Substitutions in a minibinder against Natranaerobius thermophilus methylglyoxal synthase

Target, methylglyoxal synthase: MRIALIAHDNKKDELLHFIKRYEHVLATHTLCATNSTGRLIAENTNLMVHRYQSGPLGGDQQIGSEIATGNVDFVFFLRDPLTAQPHEPDITALLRICDVHNIPVATNFATAEILVESVL

Starting 80-residue minibinder: SPRYEDLTPSERAIVDRIVDRDFEQYRADYEAAGGEPSDDSEIVGITKVAMLALALLAGRISAEAKEYGLRVFSEKRAAL

The two are predicted to dock like this:
């Protein structure tokens, strides 16, 4: 399966612990991530992660396009809940596009664990 | 490449609002990371793709308008 891994900066250490815990399950799947998250995983595990090029031409637009076209089977979006703001509709757009394509999405690690243990 | 003048007035309004929304947050996250992309700033970009894609799927903008919006966002961040 193709799995997109996205996390806010203050969630990256917790994401790495999750990835290490399930490394042997995740190793049987195709992983894609933003450049800095993909670098963290690649440097600290034996996983192969497709890293999208960062910067103005865009890893963010590449992974966003894969999700927006339904070319991803699972999304892990580990966001910082304490920054919930007047901009909530912008963040929910990612969740809404996942709903359009019926893509399972985990927004916290408890949900991510259930998905990995149940269907991966 | 799609040009601004190729968009309808309705498409221009939608694309401009999406591209400009949260750009100050993107700038703040980019500056906090020392002038390079962080995951916080990349998430703003991901949400731009999602918002433009939703507008396309809802029939509010054309594929050309979506492509234009993505290009303009890229240009705005390259200018930082």
């Amino acid at each position: 399966m193709r799995i997109a891994l996205i996390a806010h900066d203050n969630k990256k250490d917790e994401l790495l612990h999750f990835i290490k815990r399930y490394e042997h399950v995740l190793a049987t799947h195709t992983l894609c991530a933003t450049n800095s998250t993909g670098r963290l995983i690649a440097e600290n595990t034996n996983l192969m992660v497709h890293r999208y090029q960062s910067g103005p031409l865009g890893g963010d637009q590449q992974i966003g396009s894969e999700i927006a076209t339904g070319n991803v089977d699972f999304v892990f979006f580990l966001r910082d809940p304490l920054t919930a703001q007047p901009h909530e509709p912008d963040i929910t757009a990612l969740l809404r596009i996942c709903d359009v394509h019926n893509i399972p999405v985990a927004t916290n690690f408890a949900t991510a664990e259930i998905l990995v243990e149940s269907v991966l | 490449s799609p040009r601004y003048e190729d968009l309808t007035p309705s498409e221009r309004a939608i694309v401009d609002r999406i591209v400009d929304r949260d750009f100050e947050q993107y700038r703040a996250d980019y500056e906090a990371a020392g002038g390079e992309p962080s995951d916080d700033s990349e998430i703003v970009g991901i949400t731009k793709v999602a918002m433009l894609a939703l507008a396309l799927l809802a029939g509010r903008i054309s594929a050309e308008a979506k492509e234009y919006g993505l290009r303009v966002f890229s240009e705005k961040r390259a200018a930082l």

The target site combined a hydrophobic patch (I6, F77, L94), a polar cluster (D9, K12, T34, S36, T37) and surfaces around D60 and D90. Binder helix 2 supplied most contacts, supported by helices 1 and 3. All structures and outcomes were computed, not measured. Each round modified the best design so far, termed the template.

In round 1, A58E+R77Q outperformed the starting design in silico and became the template. On helix 2, E58 formed a salt bridge with target R96, where alanine had lacked a steady partner. On helix 3, Q77 replaced arginine's salt bridge to target D60 with a hydrogen bond and lay against target G55 and P56. Either substitution could have supplied the gain.

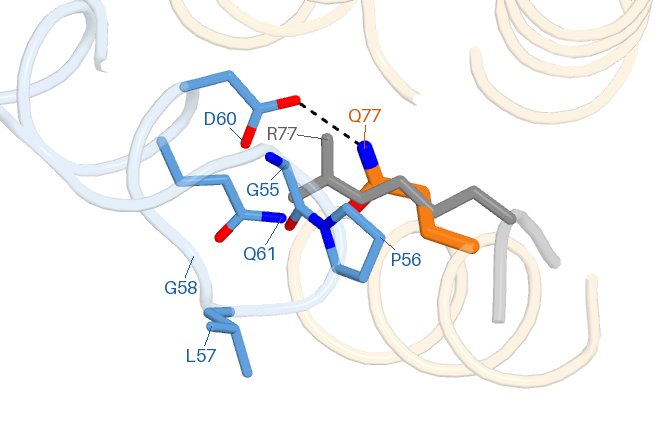
R77Q near target G55, P56 and D60, with the old side chain gray, the new one orange and target residues blue. Dashes in these pictures mark polar contacts in a single prediction; a bond that most other predictions lack is treated as absent in the text.

Round 2 tested I43W+G45R, and predicted binding was greatly reduced. Binder I43 had nestled against target I6, A7, H8 and F77, while G45 had only grazed target D60. The variant could not be placed reliably, possibly because helix 2 had no room for the added bulk.

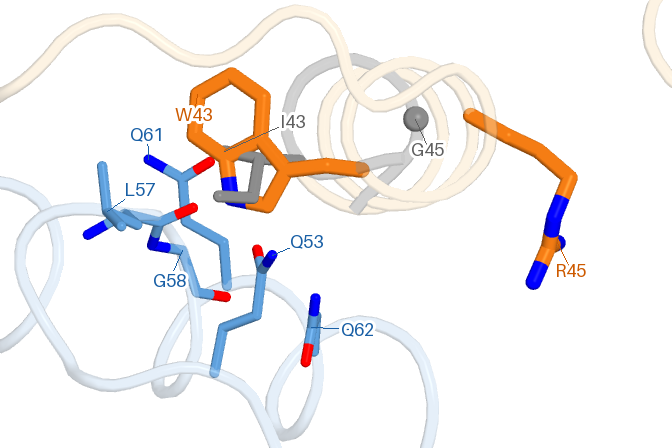
I43W+G45R near target L57, G58 and Q61, with the old binder laid onto the new pose.

In round 3, R21K+G45T was inferior by the score. K21 on helix 1 kept the salt bridge to target D90 and added contact with target H87. T45 hydrogen-bonded to target D60, but neighbouring binder I46 lost its packing there, so the new bond may have come at the expense of fit.

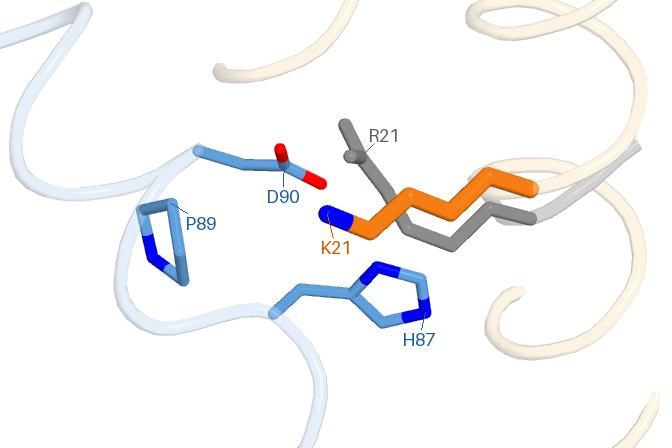
R21K beside target H87, P89 and D90.

Round 4, V49I+Q77V, underperformed by a large margin in silico. I49 on helix 2 touched target Q61 and G64, as valine had. V77 still met target P56 but could not hydrogen-bond to target D60, a plausible cost that was not separated from the effect of I49.

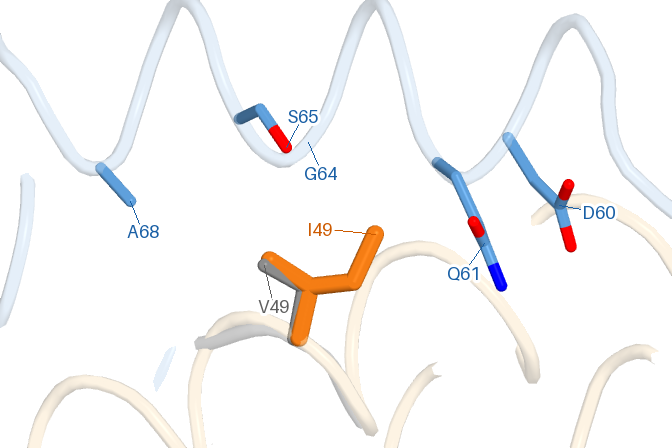
V49I beside target Q61, G64 and S65.

With R21E+Q25E+M51E in round 5, the design was expected to be a slightly weaker binder. E21 lost the salt bridge to target D90, and E51 gave up methionine's packing against target P89, D90 and A93. Both E25 and E51 brought negative charge near that aspartate, suggesting repulsion.

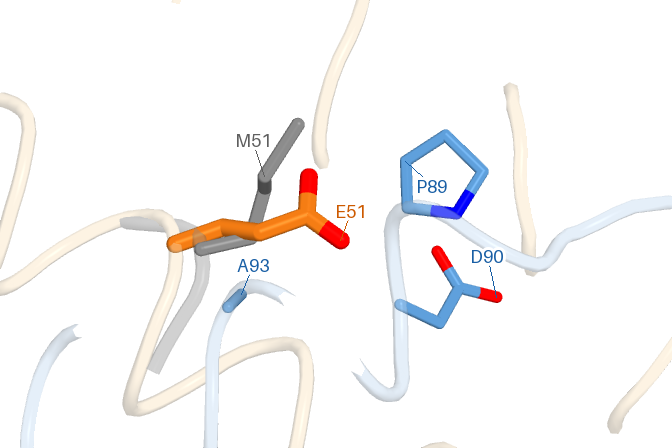
M51E beside target P89, D90 and A93.

Round 6 combined S38D+Q77V and was far inferior by the score. In the loop before helix 2, D38 replaced serine's hydrogen bond to target D9 with contact between like charges. V77 again lost the bond to target D60, strengthening the suspicion that valine suited this position poorly.

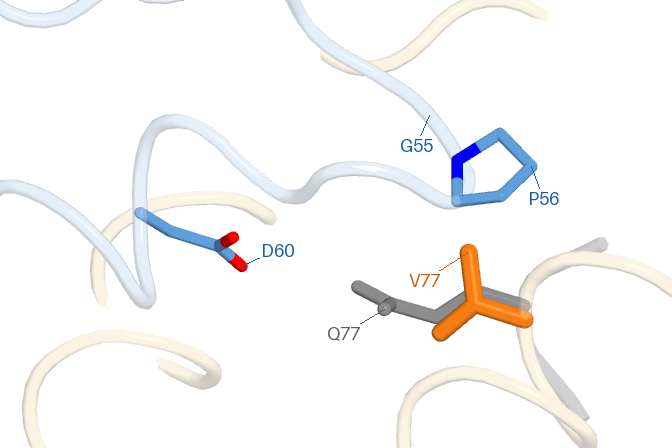
Q77V beside target G55, P56 and D60.

In round 7, T47V+Q77R reduced predicted binding. V47 on helix 2 retained contact with target D90 and I91 but not L94. R77 recovered its salt bridge to target D60 but lacked glutamine's packing against target G55 and P56, so the charge pair did not ensure a gain.

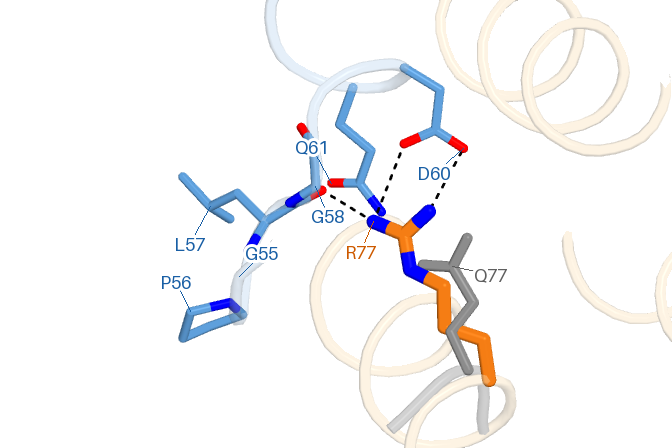
Q77R beside target P56, L57 and D60.

The round 8 variant, S38Y+M51W+S74H, underperformed in silico. W51 hydrogen-bonded to the target backbone at D90, and H74 traded serine's bond to target Q61 for bonds to the target backbone at P56 and L57. However, Y38 lost hold of target D9 and binder R21 lost its salt bridge, which may have outweighed those additions.

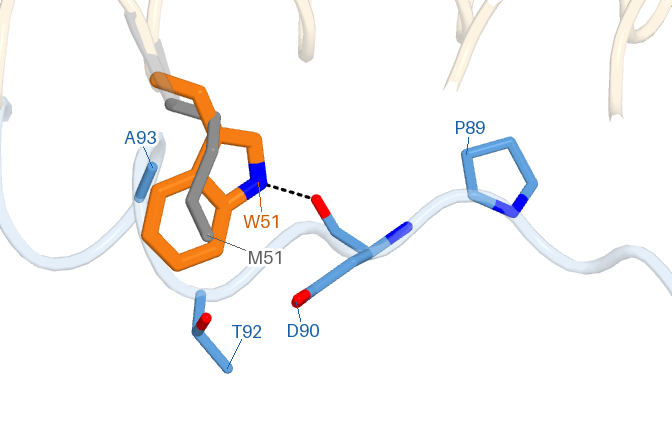
M51W beside target P89, D90 and A93.

Round 9 introduced I43Y+T47H, giving what was expected to be a much weaker binder. Y43 kept contact with target H8 and F77 but exchanged target I6 and A7 for P89 and I91. H47 retained threonine's partners and added a hydrogen bond to the target backbone at D90. Together with round 2, this suggested that large aromatics fitted poorly at position 43, although neither was tested alone.

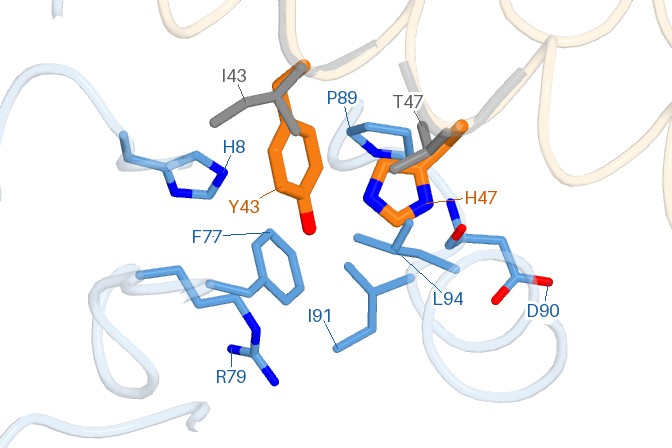
I43Y+T47H among target H8, F77, D90 and I91.

After D39E+T47I in round 10, predicted binding was essentially unchanged, and the round 1 template was retained. At the start of helix 2, E39 preserved aspartate's salt bridge to target K12 and hydrogen bonds to target T34, S36 and T37, while also reaching target A7 and H8. Losses may have offset this, since I47 no longer touched target L94 and binder S38 lost its bond to target D9.

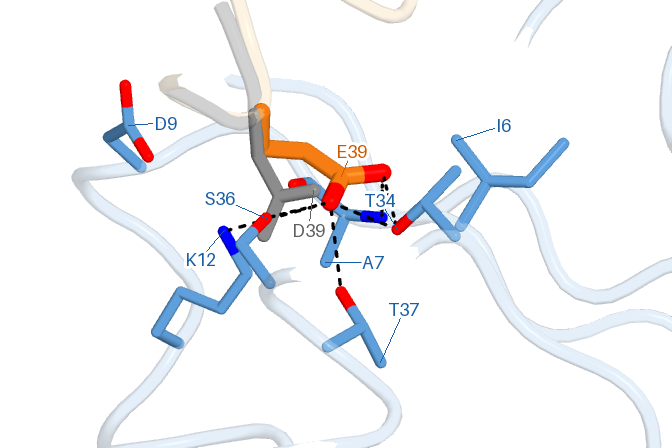
D39E among target A7, K12, T34, S36 and T37.

In round 11, A28R+K48E+E64A improved predicted binding and was carried forward. E48 on helix 2 hydrogen-bonded to target Q61, whose amide can donate to a carboxylate and which lysine had scarcely reached. Binder positions 28 and 64 made no steady target contact before or after. The new bond was thus the most visible explanation, though it was not isolated and binder S74 lost its own bond to that glutamine.

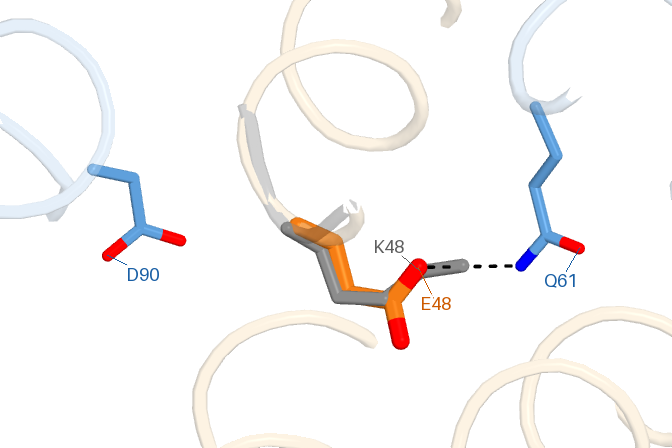
K48E with target Q61 and D90.

Round 12, S38D+D39E+L70E, fell far below the new template in silico. S38 and D39 had engaged the target's polar cluster, and L70 on helix 3 had rested against target Q61. Added negative charge or lost leucine packing may have contributed, but the modelled placement was too uncertain to show new contacts.

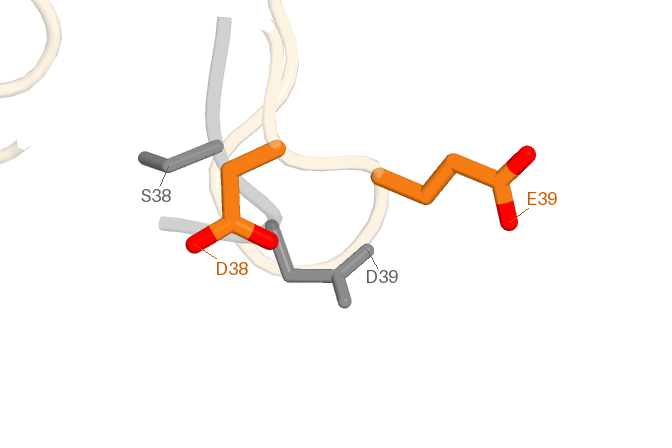
S38D+D39E, with the old binder laid onto the new pose and no target residue close enough to draw.

In round 13, D22S+S38D+T47I left predicted binding about level and was not kept. S22 removed a negative charge near target D90, whereas D38 placed one beside target D9, and these effects may have cancelled. I47 contacted target P89 and I91, leaving D90 and L94. S38D was therefore not always accompanied by a large loss.

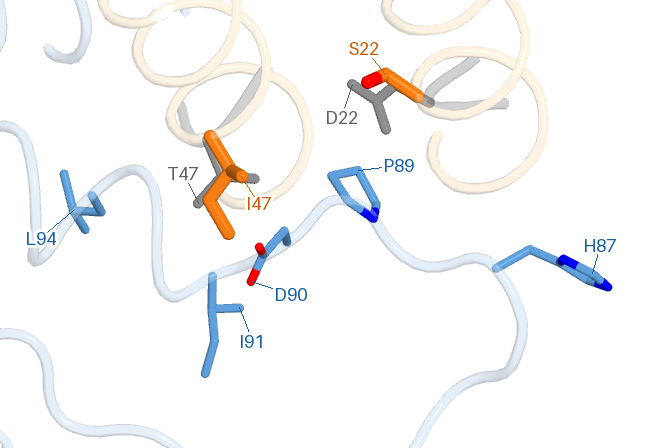
D22S+T47I near target P89, D90 and I91.

Round 14 tested R28A+T47V, which was slightly superior by the score and became the template. Restored A28 had no steady target partner, and V47 again touched target D90 and I91 without L94. Binder D39 and E42 gained bonds to the target backbone, but other contacts were lost, leaving the small gain without a clear explanation. The result pointed toward Q77R as the liability in round 7, albeit on a different template.

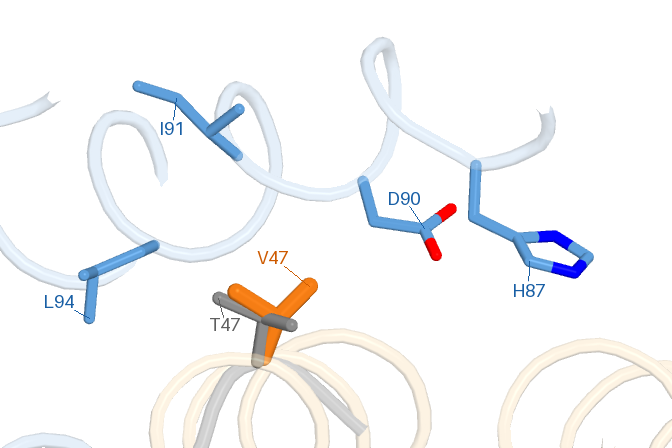
T47V beside target D90, I91 and L94.

In round 15, S38H+R71M underperformed in silico. H38 kept a hydrogen bond to target D9 and added packing there, while M71 on helix 3 lost arginine's marginal contact with target L57. The backbone bonds gained in round 14 disappeared, as did the packing of binder L70 against target L57, suggesting an indirect cost.

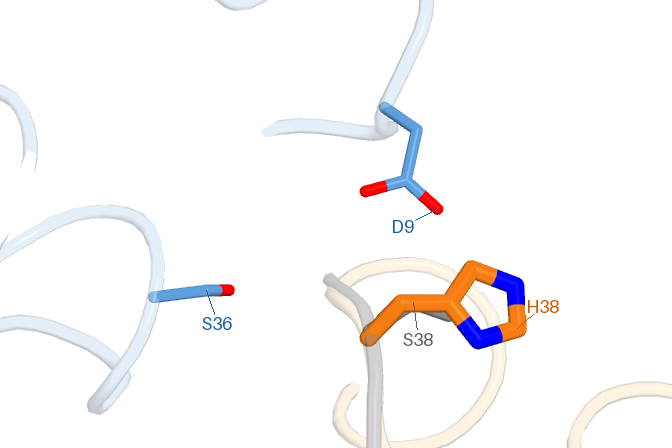
S38H beside target D9 and S36.

The best design came from round 14. It carried T47V+K48E+A58E+E64A+R77Q, had a confidently modelled interface and was expected to be a much stronger binder than the starting design.

Final sequence: SPRYEDLTPSERAIVDRIVDRDFEQYRADYEAAGGEPSDDSEIVGIVEVAMLALALLEGRISAAAKEYGLRVFSEKQAAL

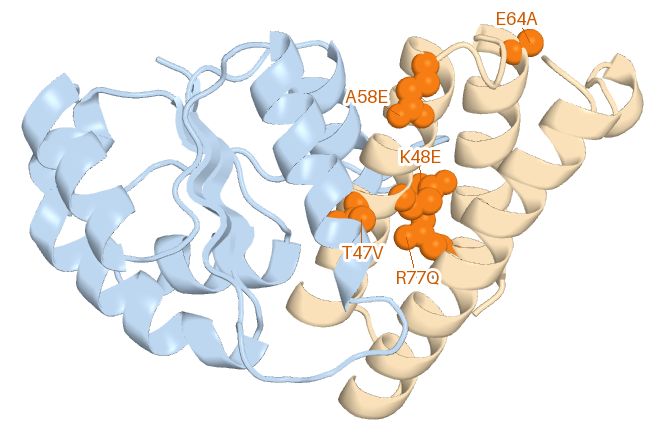
The final complex, with the target pale blue, the binder pale orange and side chains that differ from the start as orange spheres.

Overall, the predictions favored an interface carried by helix 2, with aliphatic I43 and I46 on the target's hydrophobic patch and nonpolar V47, V49, A50, M51 and L54 alongside. Around this core, they favored an acidic residue at binder position 39 for target K12 and nearby hydroxyls, a small hydrogen-bonding serine at 38 for target D9, and glutamine at 77 for target D60. Glutamates at binder positions 48 and 58 accompanied gains, though only the E58 salt bridge to target R96 persisted in the final model. The predictions disfavored designs with aromatics at 43, larger residues in place of G45, valine at 77 or, more mildly, extra acids near target D90. Because substitutions were always tested in combination, these preferences remained inferences.